# Fitting an antibody Fv to a helical decarboxylase surface

This site poses a mixed chemical problem: acidic and basic side chains lie beside nonpolar stretches of helix and exposed loop backbone. A binder has to cover the nonpolar surface while finding partners for the polar groups it takes away from water. The target is 2-oxo-4-hydroxy-4-carboxy-5-ureidoimidazoline decarboxylase from Pseudomonadota.

Target sequence: MSVSDGRRMSLTELNALPGDELVRRLGSVFEHSPWVAEGAGAARPFADFDAAHAAMMSVVLARSVDDQIAFLRAHPRLASRSRREAALAVESQAEQKAAGLDGVEEEKGELLDLLNRQYEERFGFPFIIAARENTIDSIIEALRRRMTASRDEEIAEALRQIATITRWRLGDLLETER

Starting Fv: VH: EVQLQQSGAELVKPGASVKLSCTASGFSITDYSIHWVKQRPEQGLEWIGRINAENSHTKYDPKFQGKATITADTSSNTAYLQLSSLTSEDTAVYYCARLFYTSYWGQGTTLTVSS VL: DIVLTQSQKFMSTSVGDRVSVTCKASQNILYFLAWYQQKPGQSPKALIYSAVQRQSGVPDRFTGSGSGTDFTLTISNVQSEDLAEYFCQQFFSFPLTFGGGTKLEIK

Here is the predicted structure of the unmutated complex.
Amino acid sequence: MSVSDGRRMSLTELNALPGDELVRRLGSVFEHSPWVAEGAGAARPFADFDAAHAAMMSVVLARSVDDQIAFLRAHPRLASRSRREAALAVESQAEQKAAGLDGVEEEKGELLDLLNRQYEERFGFPFIIAARENTIDSIIEALRRRMTASRDEEIAEALRQIATITRWRLGDLLETER
Amino acid sequence: EVQLQQSGAELVKPGASVKLSCTASGFSITDYSIHWVKQRPEQGLEWIGRINAENSHTKYDPKFQGKATITADTSSNTAYLQLSSLTSEDTAVYYCARLFYTSYWGQGTTLTVSS
Amino acid sequence: DIVLTQSQKFMSTSVGDRVSVTCKASQNILYFLAWYQQKPGQSPKALIYSAVQRQSGVPDRFTGSGSGTDFTLTISNVQSEDLAEYFCQQFFSFPLTFGGGTKLEIK
């Protein structure tokens, strides 16, 4: 995924992009899932920020549960700092820096790695949480709490977190916040 | 085929307890939480709680704490709702369900609490 | 707890009409709302999940719309078999909660 040209685009610009350019400009919003931007393009012109985000989420939510699990599996694990840095796209690294995860004490980082592995063994996809809303301590607590959920409950929770994360990412790319 | 088969209607006296059952077929209750929902005549649906049968972890609406106990038996693929200290306010239809995404509901069990 | 308000308790219609049932959430629940249909003497039946997604086997005349706090179930070309009570339900957070219901009646 290429980094944007450093300038936010307007909704009018987004609505006018050729299909391949739309995918390029929005491809980082959904982790390793450019098909989401491709599918959302059919709903253009978007009336506002919320409509654009809703169109993208609808592409994911219209898929079968098996496809949704595959989509979740495409997300990077919140693993050790060194592993996370090697595996993450630029936008994902920035989000983790904003939450203070790159400055976390090594002991908490190793605990987070252990809990992430346990979570992934249990559910078959990586732990997904909107890091901007959470501290390292609240992330650890959420991991422990969410470990008690059934798989269907946790798929729904992961998709709720994706909606929050992607709304922030789309807001970072567009001039209008929503 | 996904089905939730509930136990039959119950007529019980005030003060008694009752245990309603919900047997799943077409899926394992260790894979999907079983929810219980109360419906009184001409009234809305009230979520009672749910059980994750894999680890027996439960959650309840606070209104049903102390009234309802949800359990499960994974060997029979069956969830249970026990209601204690019955009063006329407990007269209702009780559903078990899988919720989230595509939902599936049992046929309902009518409980009548009468002297 | 998240409160779901269906302001209309009753709606009257005729076959062939278009009707809209509304549901308002007490807080932003994004897209995590379902719609159910319940006919007299029957269990609830799922119509819509995730605010806008029609469950398999549900006729195209049922559509869900909205996000955040304001949600709508629209029934176009109403049929006699659509006469039922309609409920919204949120699955954003526990405890799960339901709207109070809207009864759709024949004129």

All structures and outcomes here are model predictions, and none is an experimental measurement. Binder residues are marked heavy or light, and unmarked residues belong to the target. Numbering runs sequentially along each chain, without an antibody numbering scheme. Each trial mutates the reference, meaning the best design so far, and is compared with it.

At the start, the heavy chain covers the stretch from T148 to A156, with salt bridges from heavy R50 to E153 and from heavy E54 to R122. The light chain lies mainly over the helical surfaces around L61 and R160.

## Around D152, E153 and R160

Trial 1 combines heavy S33A and light F94Y, and predicted binding moves upward. Heavy S33 hydrogen-bonds to S150 and E153, whereas the alanine rests against E153 and bonds to D152 through its backbone. Light Y94 keeps the ring contact with E153 and adds a hydrogen bond. E153 thus trades one polar partner for another, though neither mutation can be credited alone. Both enter the reference.

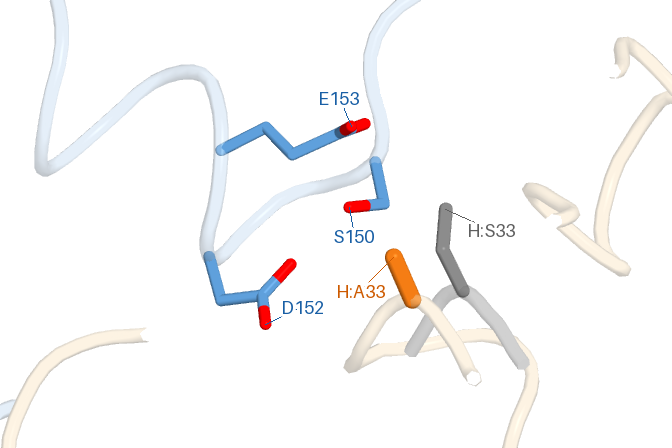
Heavy S33A beside S150, D152 and E153, with the old side chain gray, the new one orange and target residues blue. The close-ups each come from a single predicted structure, whose polar contacts are dashed; the description keeps to bonds found in a majority of the models.

Trial 2 makes heavy A33Y, a variant one would expect to bind far more weakly than the reference. Alanine fits against D152 and E153, but with tyrosine the complex cannot be placed reliably. The ring is probably too large for this space.

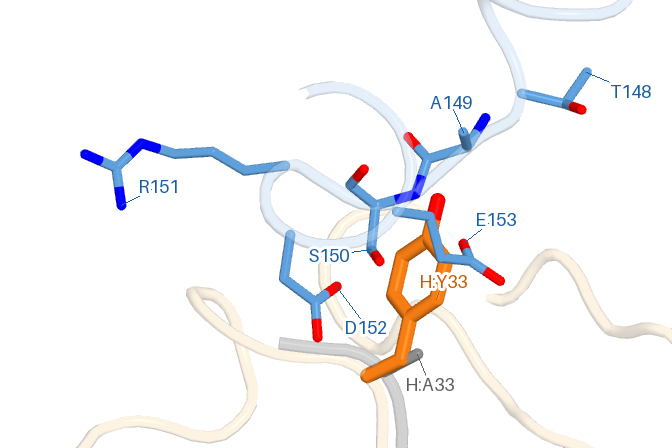
Heavy A33Y laid onto the earlier design's pose, with target residues T148 through E153.

Trial 3 is light F92W, and the computed call is no real difference. Either residue lies against R160 and hydrogen-bonds to it through the binder's backbone, so the larger ring appears to add nothing. Light F92 stays.

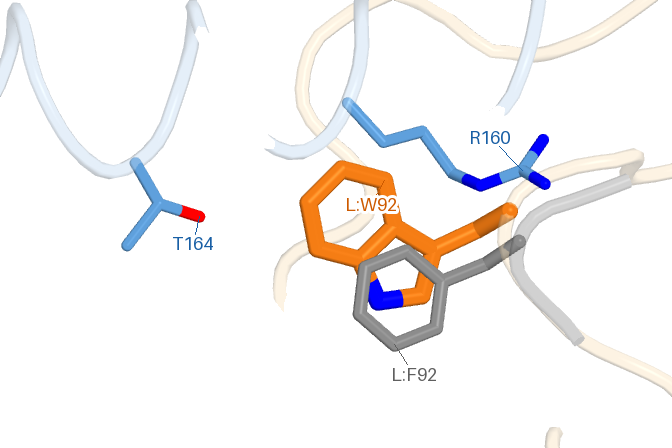
Light F92W with R160 and T164.

Trial 4 pairs heavy A33S with light Q53K and is predicted to be strongly unfavorable. In the reference, heavy A33 meets D152 and E153 while light Q53 touches A62; the variant yields no dependable structure to compare. Serine is compatible with the starting complex, which casts suspicion on the lysine, but the trial does not separate them.

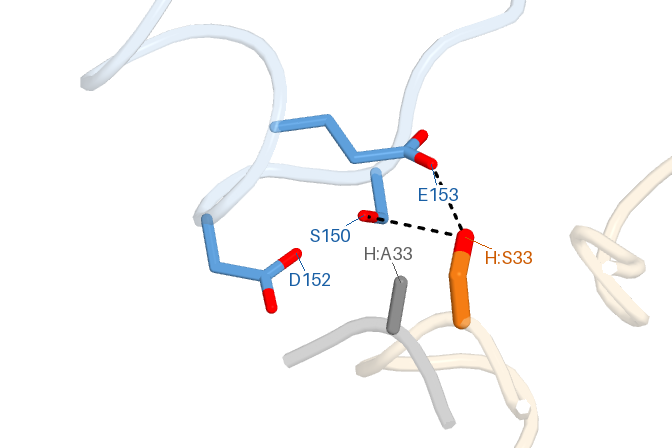
Heavy A33S with S150, D152 and E153.

Trial 5, heavy T102S with light F91W, is a probable improvement in modelled binding. Light W91 retains the backbone hydrogen bond to R160 and adds contact with A156. Neither threonine nor serine at heavy 102 engages the target consistently. Extra coverage by the indole is a plausible cause, although an indirect effect of the serine remains possible. Both mutations carry forward.

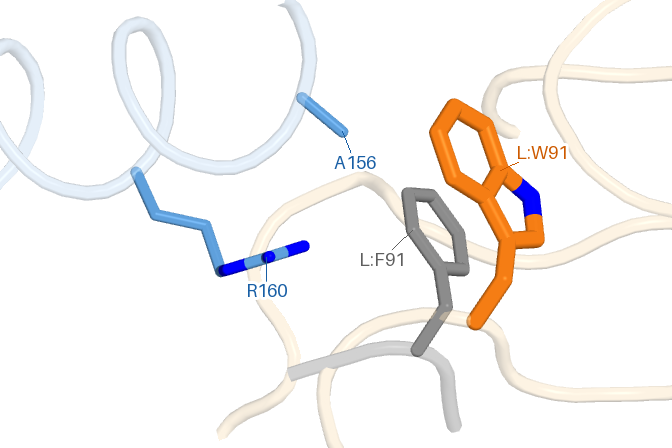
Light F91W with A156 and R160.

Trial 6 introduces heavy F100K and light Y94N, and predicted binding deteriorates sharply. The original rings both lie against E153, with heavy F100 also covering A156 and light Y94 supplying a hydrogen bond. No trustworthy binding arrangement emerges for the variant. A positive charge near this acidic patch apparently cannot make up for removing both rings.

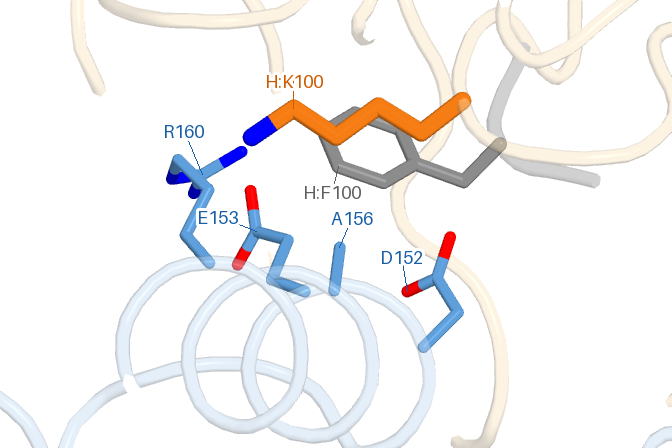
Heavy F100K with D152, E153, A156 and R160.

## The L61 helix and the T148 edge

Trial 7 makes light Y31L, and the direction of computed binding is upward. Tyrosine contacts A54, M57 and L61 and hydrogen-bonds to the A54 backbone. Leucine gives up that bond and settles against S58 and L61. A compact aliphatic group may simply fit this helix face better. Light L31 joins the reference.

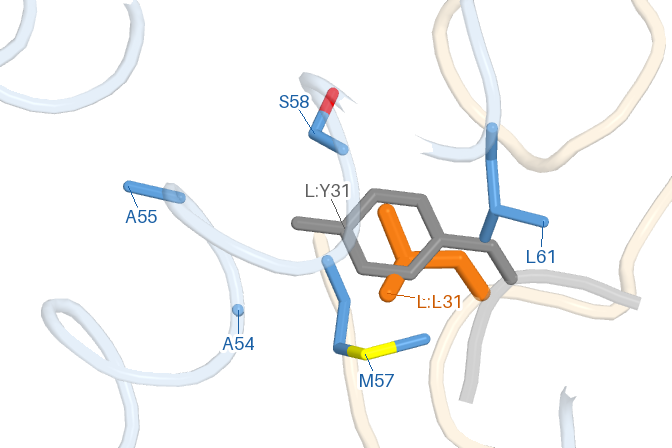
Light Y31L with A54, M57, S58 and L61.

Trial 8 is heavy N55R, which one would expect to bind about as tightly as the reference. Asparagine's hydrogen bond to the T148 backbone gives way to arginine leaning on T148, with its charge near the likewise positive R122. The gains and costs may cancel, and heavy N55 stays.

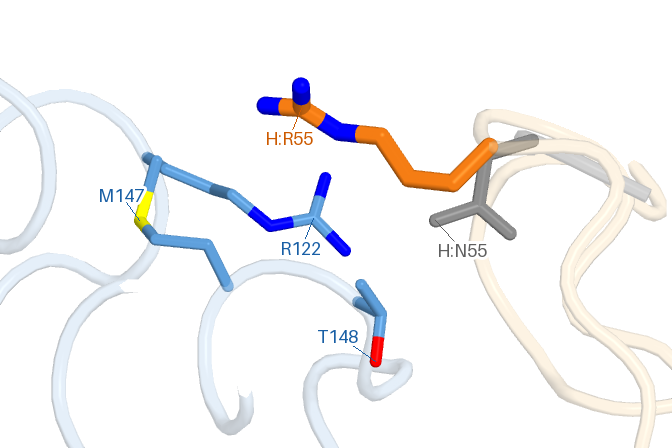
Heavy N55R with R122, M147 and T148.

For trial 9, light S50L, the predicted call is better. Both residues touch L61, but leucine offers it more nonpolar surface. Elsewhere, light L30 gains contact with A163, and light Q53 gains a hydrogen bond to the L61 backbone. The benefit may therefore combine local burial with better seating of the light chain. Light L50 is kept.

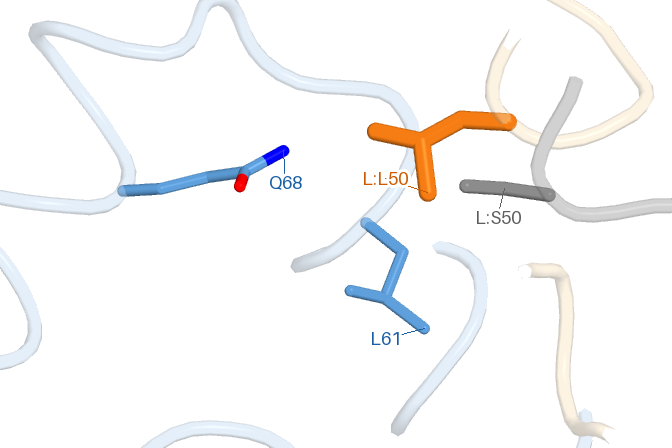
Light S50L with L61 and Q68.

Trial 10, light Q53M, is modelled as strongly unfavorable. In the reference, glutamine hydrogen-bonds to the backbone of L61, A62 and R63, where the helix runs into a loop. Methionine still touches A62 but makes none of these bonds, suggesting that the amide is what matters here.

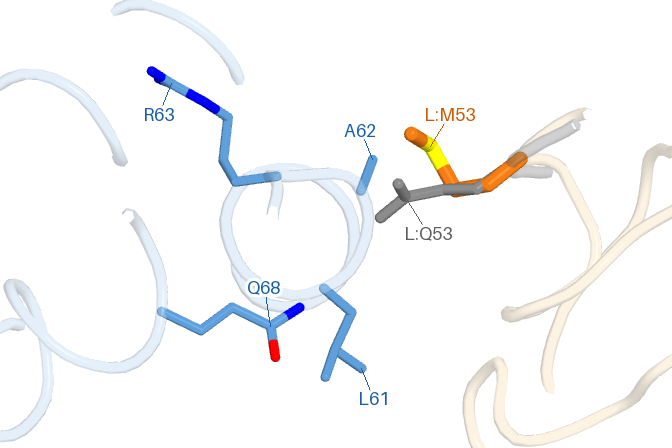
Light Q53M with L61, A62, R63 and Q68.

Trial 11, the reversal light L31Y, is a probable impairment of computed binding, and a large one. Leucine covers S58 and L61, while the returning tyrosine reaches only L61 and does not recover its earlier bond to A54. Light F32 also loses L61, and light F92 loses its backbone bond to R160. The bulkier ring seems to unsettle its neighbors.

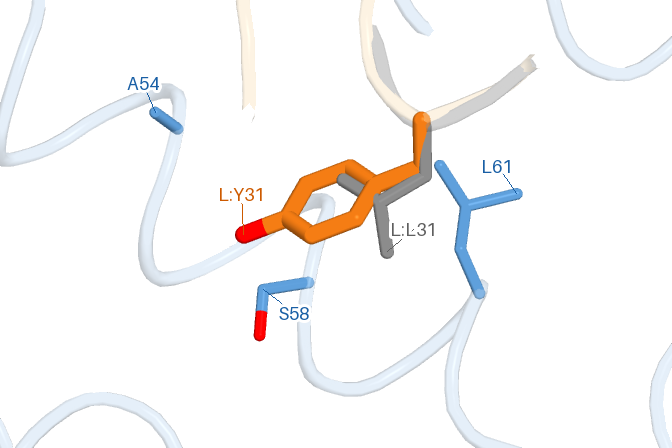
Light L31Y with A54, S58 and L61.

## From Q68 across the acidic patch to R122

Trial 12 makes heavy Y101H, and predicted binding deteriorates. Histidine preserves tyrosine's contact with V65 and its hydrogen bond to Q68, but no longer reaches I155. Heavy A33 and light W91 gain contacts without offsetting the change. The smaller, more polar ring probably covers this nonpolar spot less well.

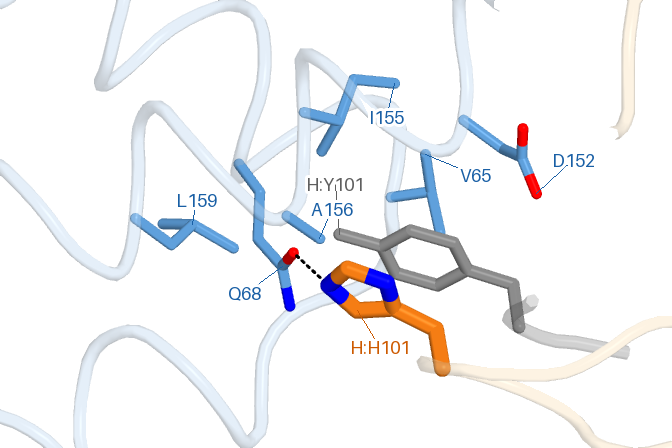
Heavy Y101H with V65, Q68, I155 and neighboring target residues.

Trial 13 is heavy A33D, and modelled binding moves in neither direction. In the current reference, alanine only grazes S150, D152 and E153. Aspartate adds a hydrogen bond to S150 but brings its negative charge close to E153. Heavy Y101 gains contact with D152 as heavy F100 loses it, and heavy N52 lets go of A149 and S150. The exchange looks roughly even, so alanine stays.

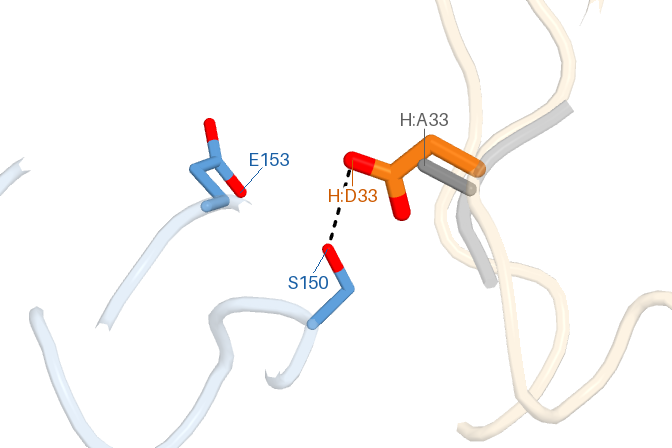
Heavy A33D with S150 and E153.

Trial 14 combines heavy E54Q and light W91E, and one would expect much weaker binding than the reference. At heavy 54, the salt bridge to R122 becomes a hydrogen bond. Light W91 by now only brushes A156 and R160, and the glutamate bonds to R160 through its backbone without forming a salt bridge. Among other shifts, light L31 loses S58 and light F32 loses L61. The lost charge pair, a poorly accommodated new charge, or both could be responsible.

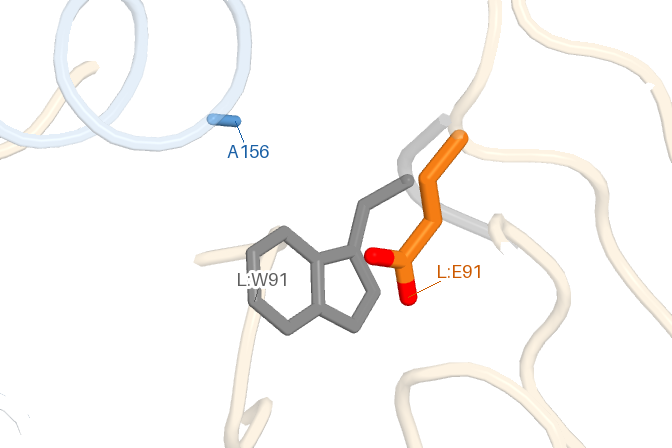
Light W91E with A156.

For trial 15, heavy Y101A, the computed call is far worse. Tyrosine's contacts with V65, I155 and Q68 vanish, and alanine forms no lasting replacement. Light L31 also slips from S58 and L61 to A54. Together with the histidine result, this suggests that the cost grows as the side chain fills less of this space.

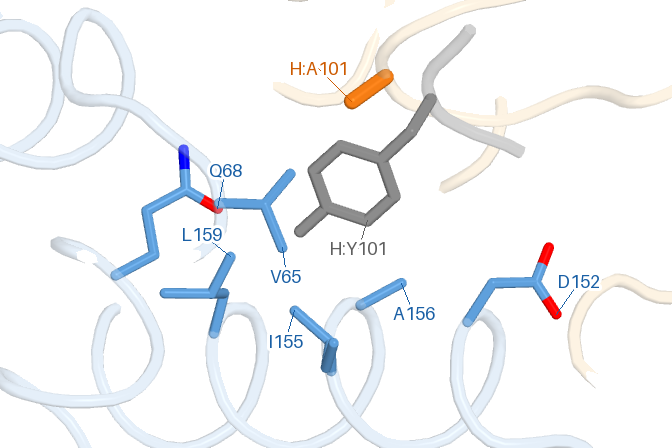
Heavy Y101A with V65, Q68, I155 and neighboring target residues.

## The CDR1 loops

Trial 16, light L30Q, is predicted to be unfavorable. Leucine rests on A163, whereas glutamine lies against R160 and hydrogen-bonds to its backbone. The heavy chain gains some contacts, but light F32 loses L61, and light Q53 loses its bonds to L61 and A62. The new polar contact may come at the price of a poorer fit along that helix.

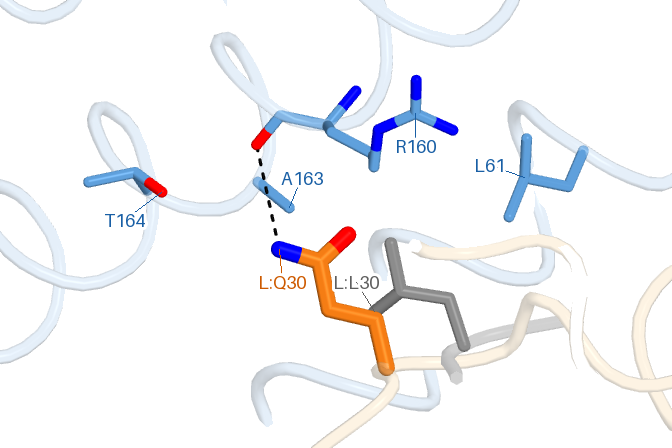
Light L30Q with L61, R160, A163 and T164.

Trial 17, heavy Y32L with light F32G, is a probable severe impairment of modelled binding. In the reference, heavy Y32 covers D152, and light F32 spans L61, A156 and R160. The variant cannot be positioned with any certainty. Removing a ring that bridges two helices is a plausible cause, but the heavy mutation may contribute too.

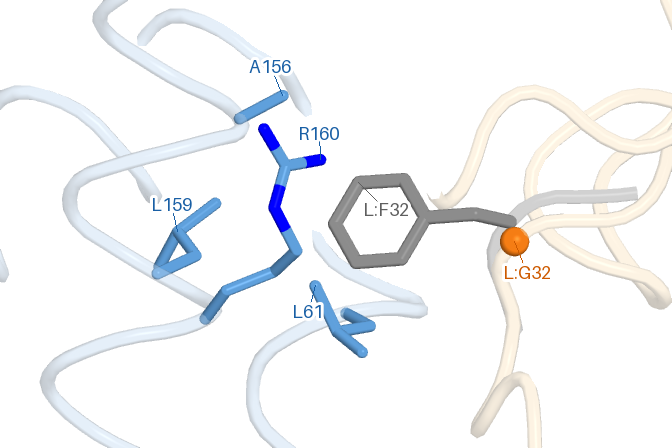
Light F32G laid onto the earlier design's pose, with L61, A156, L159 and R160.

## The whole interface

The best design is the reference established in trial 9, which is predicted to bind far better than the start. It carries heavy S33A and T102S with light Y31L, S50L, F91W and F94Y.

Final Fv: VH: EVQLQQSGAELVKPGASVKLSCTASGFSITDYAIHWVKQRPEQGLEWIGRINAENSHTKYDPKFQGKATITADTSSNTAYLQLSSLTSEDTAVYYCARLFYSSYWGQGTTLTVSS VL: DIVLTQSQKFMSTSVGDRVSVTCKASQNILLFLAWYQQKPGQSPKALIYLAVQRQSGVPDRFTGSGSGTDFTLTISNVQSEDLAEYFCQQWFSYPLTFGGGTKLEIK

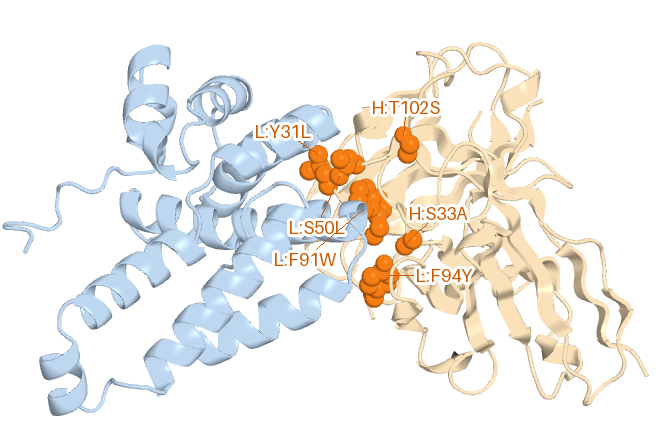
The final complex, with the target pale blue, the binder pale orange and side chains that differ from the start as orange spheres.

Along the L61 helix, the predictions favor leucine at light 31 and light 50, with a glutamine at light 53 to hydrogen-bond to the backbone at the helix end. They also favor leucine at light 30 against A163, and tyrosine at heavy 101 to reach V65, I155 and Q68 together. Single mutations support each of these choices.

Around D152, E153 and R160, the favored design has aromatic rings at heavy 32 and 100 and at light 32, 91 and 94, and it keeps heavy E54 paired with R122. That evidence comes from paired mutations, so individual contributions are less certain. The heavy R50 salt bridge to E153 persists but is untested. Heavy 33 accepts a small residue, alanine or aspartate, while arginine at heavy 55 and tryptophan at light 92 are tolerated without gain.

The predictions argue against tyrosine at heavy 33 or light 31, shrinking heavy 101, stripping the aromatic rings, and giving up the light 53 amide. They also caution against trading a well-fitted leucine for a hydrogen bond, since the neighboring contacts can loosen in the exchange.